# Mutating a nanobody against a Pam3 gp18 domain-containing protein

The surface covered by the starting nanobody combined a hydrophobic patch on the target's strands, a nearby arginine, and exposed backbone around two glycines. CDR2 lay over the patch and the arginine, while CDR3 met the backbone. The target was a cyanophage baseplate Pam3 plug gp18 domain-containing protein from Alcaligenaceae, possibly a single domain of it.

Target sequence: MIEITLKAGSANAHQRFTQRLGDNLLEFRVNYLAYQEVPLWVLDIYRDGAPVALGLGLNSGAVMTEGYNLPDDIGRLIFVGAEATLDNLGKDNHLVWLPA

Starting nanobody: QVQLQESGGGLVQAGESLRLSCAASGGTLSTYNVGWFRQAPGKEREFVASIIWDDGFTYAMDFVKGRFTISRDNSKNTLYLQMNSLKPEDTAVYYCAAREGRVITAGSSDVDYWGQGTQVTVSS

In silico complex, binder last:
Amino acid sequence: MIEITLKAGSANAHQRFTQRLGDNLLEFRVNYLAYQEVPLWVLDIYRDGAPVALGLGLNSGAVMTEGYNLPDDIGRLIFVGAEATLDNLGKDNHLVWLPA
Amino acid sequence: QVQLQESGGGLVQAGESLRLSCAASGGTLSTYNVGWFRQAPGKEREFVASIIWDDGFTYAMDFVKGRFTISRDNSKNTLYLQMNSLKPEDTAVYYCAAREGRVITAGSSDVDYWGQGTQVTVSS
Repeated sequence: MIEITLKAGSANAHQRFTQRLGDNLLEFRVNYLAYQEVPLWVLDIYRDGAPVALGLGLNSGAVMTEGYNLPDDIGRLIFVGAEATLDNLGKDNHLVWLPA
Repeated sequence: QVQLQESGGGLVQAGESLRLSCAASGGTLSTYNVGWFRQAPGKEREFVASIIWDDGFTYAMDFVKGRFTISRDNSKNTLYLQMNSLKPEDTAVYYCAAREGRVITAGSSDVDYWGQGTQVTVSS
């Protein structure tokens, strides 16, 4: 089990990092979409420059392995805690990887 | 279709322990996302803790971390909440909850099934 560190605030509204999940080295891009009717944080995942999953909403209780092209043996990415706001991401909520 | 029945509540002194149980019938808890909520008099129902049945991953609110432990027993189709070092502030009706799709957590606004609740009262 790994908690994936996320940073809150307008200075981090567009953040990008690599994360190893088992044997997979992935690039995470996390963006706050302020100009939508309901502002939200969104996760995009890349491997070797190619998209693996795009547009994953970081909503409380979300399980991000369902209905997406994640590798079958990666396990599960879940988002737990309070609903994400610009200022509370990674503070009152957690992106967690659970191996298969 | 699943029905949830809590038990194990009661009146205890501050610092004592209780174990709550939530037995399910008409469905199998392992197919749901499950957790515990509580509601103190005059307050809104609030999330306490949840568990991902297969993985055993648990998430609990800070106000109970280190004191409350959520667990499950597949063979008994039962969810548990072990409550240690109880405080008067823990006085509430405790509810077992189950839903499909999303994990039950602090931001959860919808639950498919509730138990009837069990009263926990902690005196000083």

All structures and binding effects here, however believable, were computed and not measured. Numbering runs sequentially along each chain, without an antibody scheme. Every mutation was in the nanobody, and each mutant was compared with the current lead, initially the starting sequence.

## p.Phe57Tyr + p.Thr105Ile + p.Ser108Thr

In CDR2, Phe57 lay against the target's Met1, Ile78, Val96 and Leu98. In CDR3, Thr105 touched target Ser60 and Val80 and hydrogen-bonded to the Gly81 backbone, while Ser108 grazed Ser60. The combination was predicted to be very harmful. No reliable pose emerged. Isoleucine lacks threonine's hydrogen-bonding hydroxyl, which may have mattered, but the three mutations were not separated.

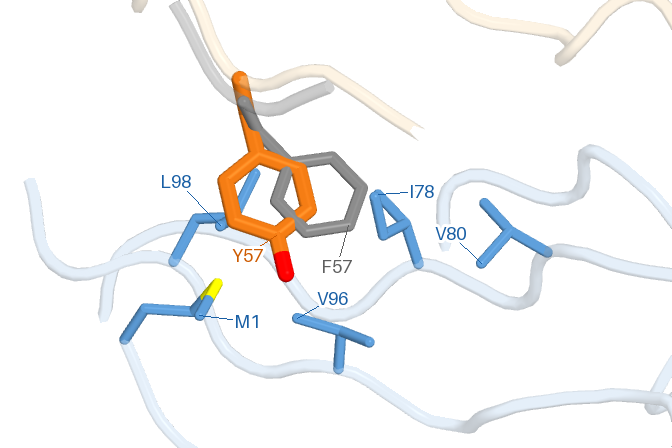
Overlay of p.Phe57Tyr on the lead's pose near target Met1, Ile78, Val96 and Leu98, with the old side chain gray, the new one orange and target residues blue. These views use one predicted model apiece and draw its polar contacts as dashes; some don't hold up in repeat predictions, and the text doesn't count them.

## p.Asp55Tyr + p.Phe57Ile + p.Val103Ile

Asp55 in CDR2 formed a salt bridge with target Arg76 and touched Leu98, and Phe57 covered the hydrophobic patch. Val103 in CDR3 paired backbone to backbone with target Gly61. Computed binding fell steeply. The mutant could not be placed with confidence, perhaps because it lost the aromatic ring or added bulk at the other two sites.

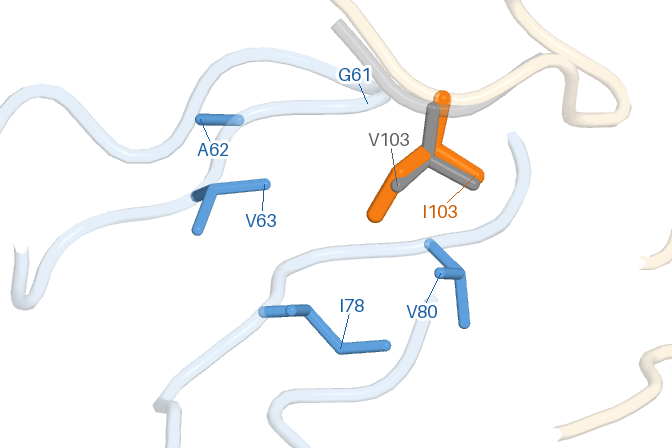
The p.Val103Ile site with target Gly61, Val63 and Val80.

## p.Thr105Tyr

Thr105 sat against target Ser60 and Val80, hydrogen-bonded to the Gly81 backbone. This single mutation was predicted to weaken binding greatly. No dependable complex formed in the model. Tyrosine carries its hydroxyl at the far end of a large ring, so it probably could neither fit the space nor reproduce the bond.

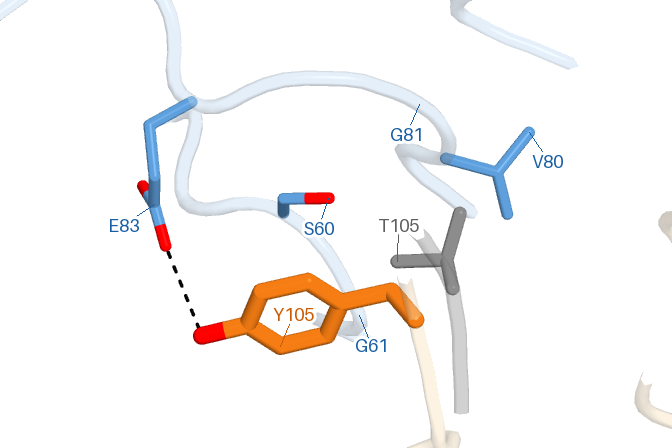
Position 105 in p.Thr105Tyr, beside target Ser60, Val80 and Gly81.

## p.Ile52Ser + p.Phe57Leu + p.Arg99Ile

CDR2's Ile52 touched target Ile78, next to the patch under Phe57, while CDR3's Arg99 only brushed target Ser60. The predicted effect was strongly negative. The binding mode became uncertain. Shrinking two hydrophobic side chains plausibly left the patch poorly covered, although losing Arg99 could also have changed CDR3's shape.

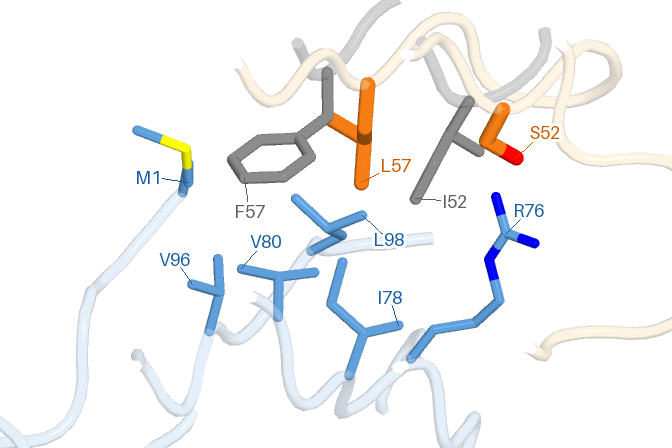
Overlay of p.Phe57Leu and p.Ile52Ser on the lead's pose near target Ile78, Val96 and Leu98.

## p.Asp55Ser

Asp55 supplied the salt bridge to target Arg76 and rested on Leu98. Replacing it was predicted to be helpful, and this mutant became the current lead. Ser55 hardly reached either residue, but the nanobody's neighboring Asp54 took over the salt bridge. One carboxylate apparently sufficed, and removing the second may have relieved repulsion within the loop.

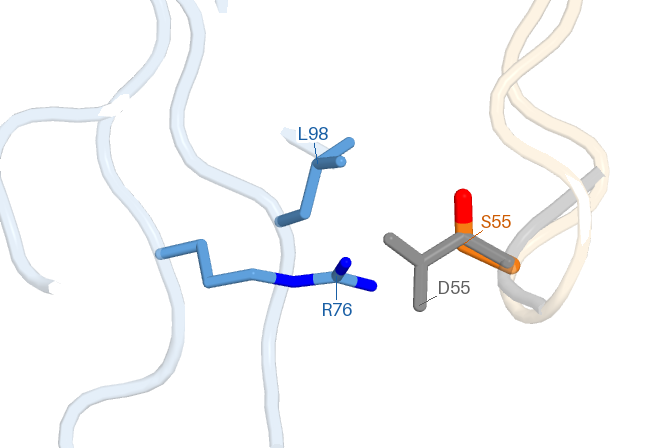
The p.Asp55Ser site with target Arg76 and Leu98.

## p.Ile52Leu + p.Ala106Asp + p.Gly107Asn

Ile52 contacted target Ile78. In CDR3, Ala106 lay on target Gly81, and Gly107's backbone hydrogen-bonded to both Ser60 and Gly81. Computed binding went down. Asp106 still met Gly81, but Leu52 only skimmed target Arg76 and Leu98, Asn107 made no lasting contact, and Thr105 lost its packing against Ser60. The loss of packing and backbone bonds offered a likely explanation.

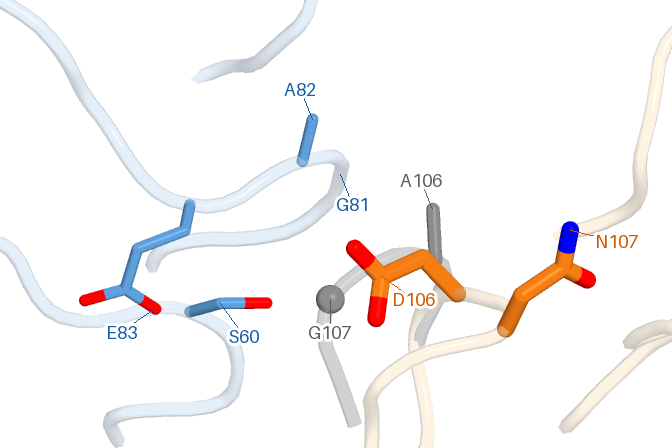
Positions 106 and 107 in p.Ala106Asp and p.Gly107Asn, near target Ser60, Gly81 and Glu83.

## p.Asp54Asn + p.Ser55Arg + p.Gly107Arg

Asp54 now held target Arg76, Ser55 was marginal, and Gly107 supplied two backbone hydrogen bonds. Together these mutations were predicted to weaken binding severely. No credible pose remained. Neutralizing the aspartate and adding a positive charge beside it may have turned attraction to Arg76 into repulsion, with Arg107 a possible further burden.

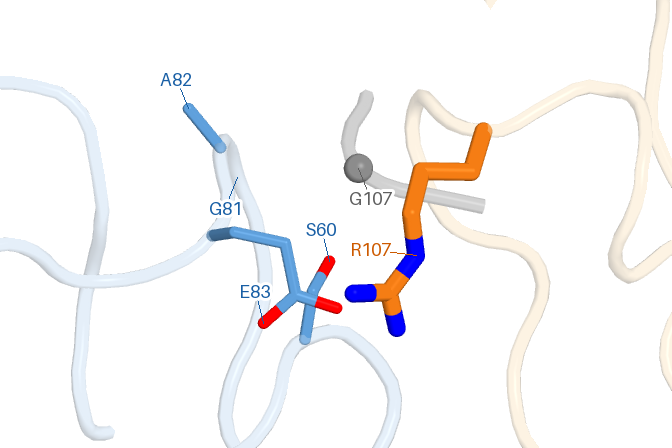
Overlay of p.Gly107Arg on the lead's pose near target Ser60, Gly81 and Glu83.

## p.Ser55Met + p.Val103Gln

Ser55 lightly touched target Arg76 and Leu98, while Val103 packed against Gly61 and bonded to its backbone. The pair was predicted to be highly harmful. The model gave no settled arrangement. Valine favors an extended backbone, so glutamine may have loosened that pairing, but crowding by Met55 was also possible.

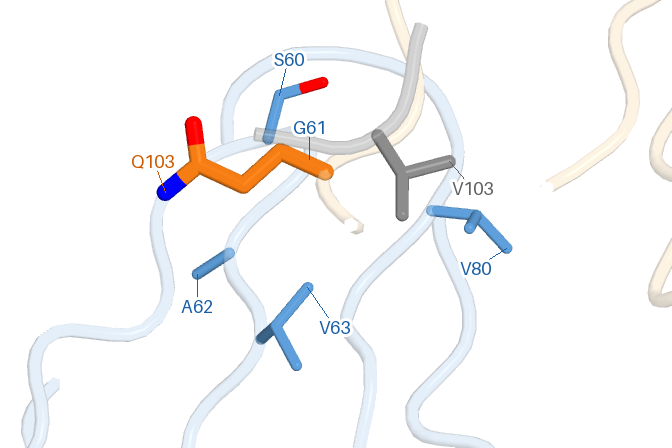
Overlay of p.Val103Gln on the lead's pose near target Gly61, Val63 and Val80.

## p.Ser55Gly + p.Ile104Leu + p.Ala106Gln

Ser55 made only glancing contacts, CDR3's Ile104 had no steady partner, and Ala106 rested on target Gly81. Computed binding went up, making this mutant the current lead.

Gly55 and Leu104 made no persistent contacts, while Gln106 stayed on Gly81. Elsewhere, Ile52 gained target Val63 and Arg102 gained target Asn59. The nanobody's Tyr59 left target His94, and Gly107 lost its bond to Ser60. The loops seemed to have reseated, though this mutant alone could not show which mutation mattered.

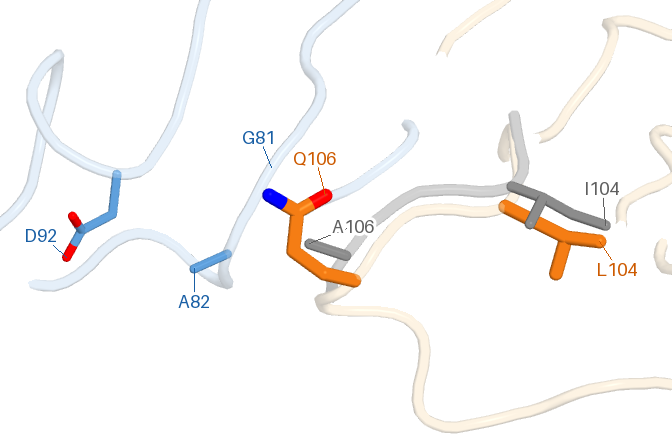
The p.Ala106Gln and p.Ile104Leu sites with target Gly81, Ala82 and Asp92.

## p.Gly101Tyr

Gly101 in CDR3 lay at the fringe of the interface, grazing target Gly61 and Val63. The mutation was predicted to be harmless but brought no clear gain, so it was not kept. Tyr101 made the same faint contacts, suggesting that its ring pointed away from the target.

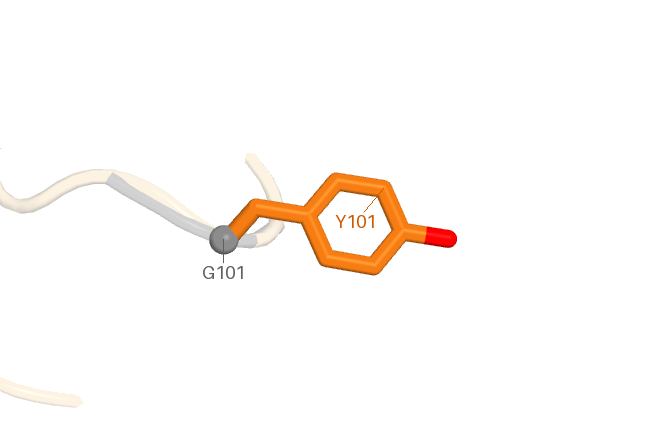
The p.Gly101Tyr site, with no target residue close enough to draw.

## p.Gln106Ala

Gln106 packed against target Gly81. Restoring alanine was predicted to weaken binding sharply. Ala106 scarcely reached Gly81, implying that glutamine's extra length mattered in this lead. Alanine had packed there in earlier designs, so the effect probably depended on the accompanying mutations at 55 and 104.

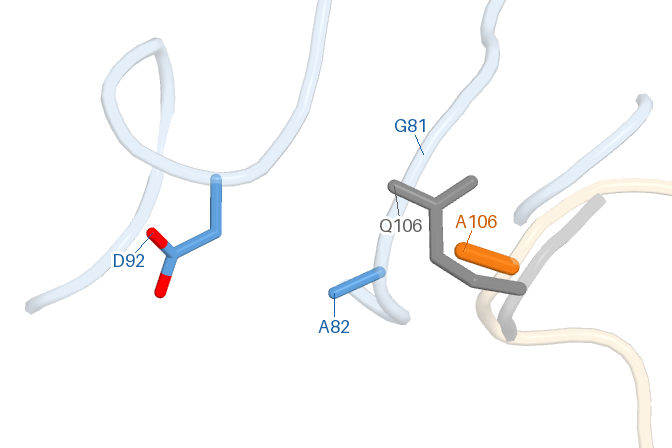
Position 106 in p.Gln106Ala, beside target Gly81, Ala82 and Asp92.

## p.Arg102Lys

Arg102 in CDR3 leaned on target Asn59 and Gly61. The predicted effect was neutral, and the current lead stood. Lys102 kept only Gly61, while Val103 picked up target Val80. Another long, positively charged side chain seemed to serve about equally well.

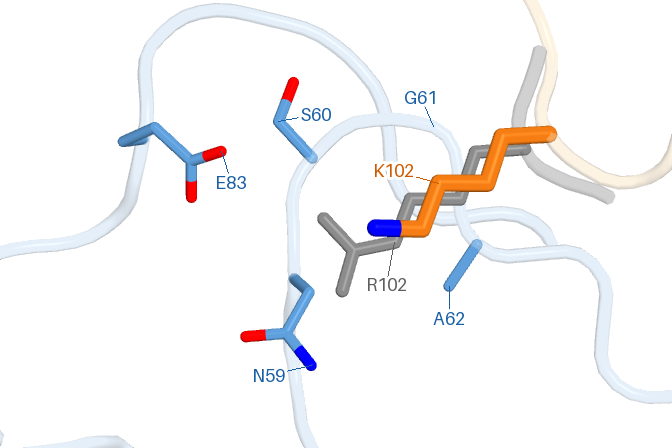
The p.Arg102Lys site with target Asn59, Ser60 and Gly61.

## p.Gly56Leu + p.Gly107Ser

Gly56 in CDR2 just brushed target Arg76 and Leu98, and Gly107 no longer had a steady partner. The pair was predicted to strengthen binding and was carried forward as the current lead.

Leu56 remained peripheral, but Ser107 packed against target Glu83 and hydrogen-bonded to its backbone. Gln106 gained target Ala82, while Thr105 gave up its bond to Gly81. A small hydroxyl side chain suited the exposed loop backbone, making serine the likelier contributor, though neither mutation was tested alone.

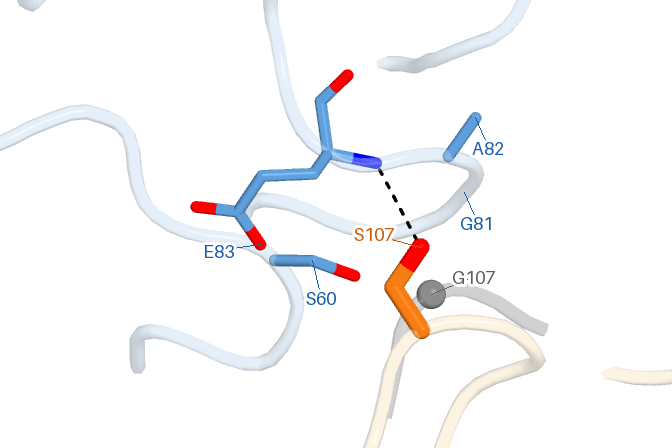
Position 107 in p.Gly107Ser, beside target Gly81, Ala82 and Glu83.

## p.Phe57His

Phe57 by now spanned target Met1, Ile78, Val80, Val96 and Leu98. Computed binding dropped drastically with histidine. No trustworthy pose was found. The smaller, more polar ring was probably a poor match for a wholly nonpolar set of side chains.

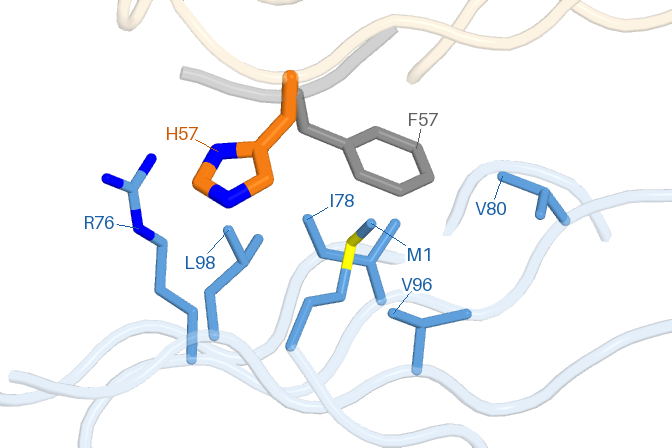
Overlay of p.Phe57His on the lead's pose near target Met1, Ile78, Val80, Val96 and Leu98.

## p.Gly101Asp + p.Thr105Leu + p.Ser107Arg

Gly101 grazed target Val63, Thr105 now hydrogen-bonded to Ser60 and touched Val80, and Ser107 held the Glu83 backbone. The predicted effect was large and negative.

The nanobody shifted. Arg107 formed a salt bridge with Glu83 and Trp53 reached target Thr65, but Asp101 and Leu105 had no stable contacts. Arg102 lost target Asn59 and Gly61, and Leu104 replaced Val103 as Gly61's backbone partner. The new salt bridge apparently could not compensate for CDR3 slipping out of register.

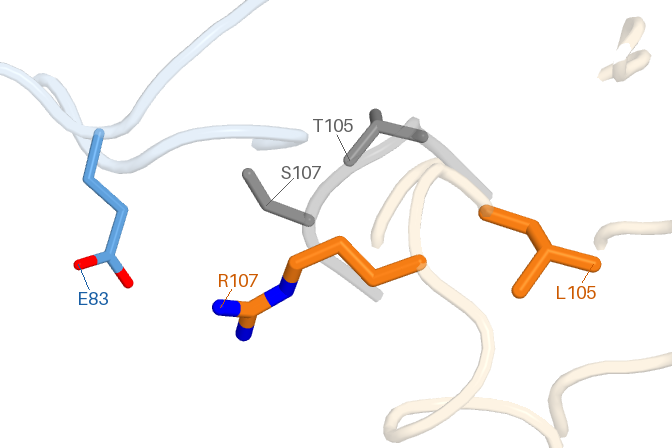
The p.Ser107Arg and p.Thr105Leu sites near target Glu83, with the earlier nanobody laid onto the mutant's pose.

## p.Asp54Gly + p.Ser107Gly

Asp54 paired with target Arg76, and Ser107 bonded to the Glu83 backbone. Removing both side chains was predicted to be very harmful. The complex lost any well-defined pose. Earlier leads had managed with Gly107, which made the missing salt bridge the stronger suspect.

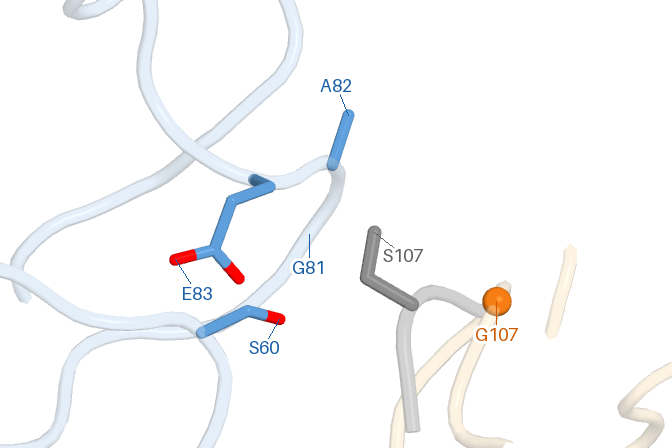
Overlay of p.Ser107Gly on the lead's pose near target Gly81, Ala82 and Glu83.

## p.Asp54Lys + p.Val103Ile + p.Thr105Ala

Asp54 engaged target Arg76, Val103 held Gly61 and Val80, and Thr105 met Ser60 and Val80. Computed binding fell a long way. The mutant could not be positioned reliably. Lysine would be expected to repel Arg76, alanine lacks threonine's hydroxyl, and isoleucine adds bulk, so any of the three could have contributed.

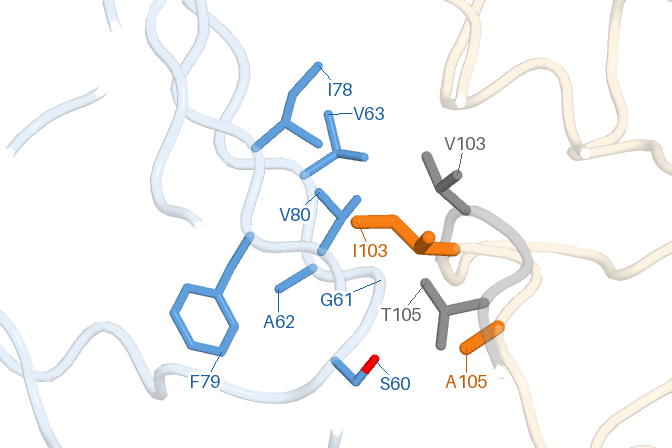
Overlay of p.Val103Ile and p.Thr105Ala on the lead's pose near target Ser60, Gly61 and Val80.

## p.Ile52Val + p.Phe57Tyr + p.Tyr59Phe

In CDR2, Ile52 touched target Val63, Phe57 covered the hydrophobic patch, and Tyr59 lay on target Val80 and Gly81. These conservative mutations were predicted to weaken binding.

Phe59 preserved both contacts, but Tyr57 lost target Ile78, and Val52 left Val63, only grazing Arg76 and Ile78. Arg102 also lost target Asn59, and Ser107 its packing on Glu83. Tyrosine at 57 was therefore compatible with a modelled complex, but the combination seemed to loosen the fit.

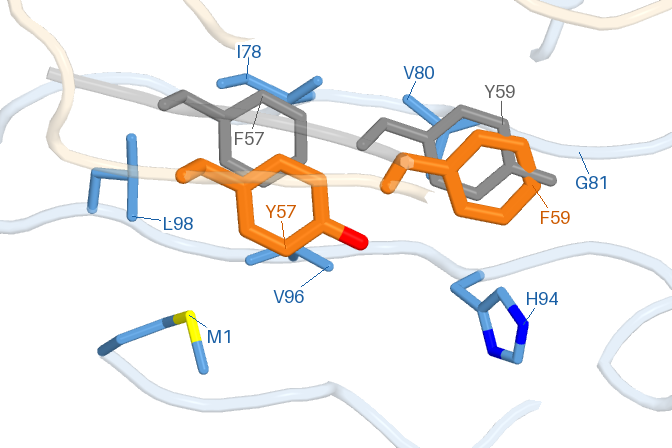
The p.Phe57Tyr and p.Tyr59Phe sites with target Ile78, Val80, Gly81 and Leu98.

## What the predictions favored on this surface

The best design overall carried p.Asp55Gly + p.Gly56Leu + p.Ile104Leu + p.Ala106Gln + p.Gly107Ser relative to the start. It was predicted to bind far more strongly, with a confidently modelled interface.

Final nanobody: QVQLQESGGGLVQAGESLRLSCAASGGTLSTYNVGWFRQAPGKEREFVASIIWDGLFTYAMDFVKGRFTISRDNSKNTLYLQMNSLKPEDTAVYYCAAREGRVLTQSSSDVDYWGQGTQVTVSS

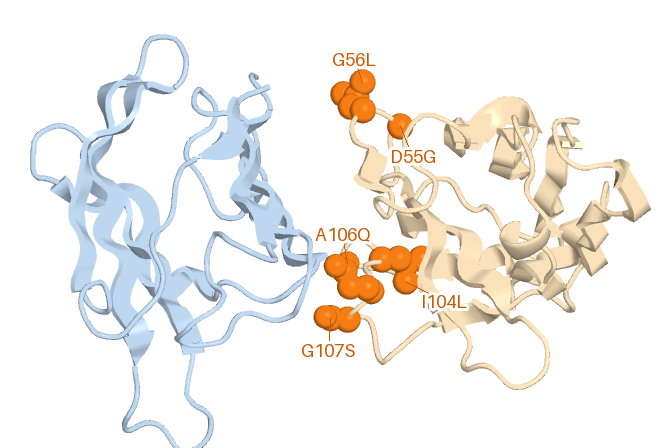
The whole final complex, with the target pale blue, the nanobody pale orange and side chains that differ from the start as orange spheres.

In CDR2, the predictions favored phenylalanine at 57 over target Met1, Ile78, Val80, Val96 and Leu98, flanked by Ile52 on Val63 and an aromatic ring at 59 on Val80 and Gly81. They also favored an aspartate facing target Arg76, best placed at 54 with a small, uncharged neighbor at 55.

In CDR3, they favored compact side chains along the target's backbone: Val103 paired with Gly61, Thr105 bonded to Ser60, and Ser107 bonded to Glu83. Position 106 preferred glutamine to alanine against target Gly81, while 102 accepted arginine or lysine and 101 tolerated tyrosine.

The clearest changes to avoid, each predicted to be very harmful alone, were histidine at 57, tyrosine at 105 and a return to alanine at 106. Losing the acid at 54, enlarging 55 or 103, and placing arginine at 107 were also disfavored, although that evidence came only from combined mutations.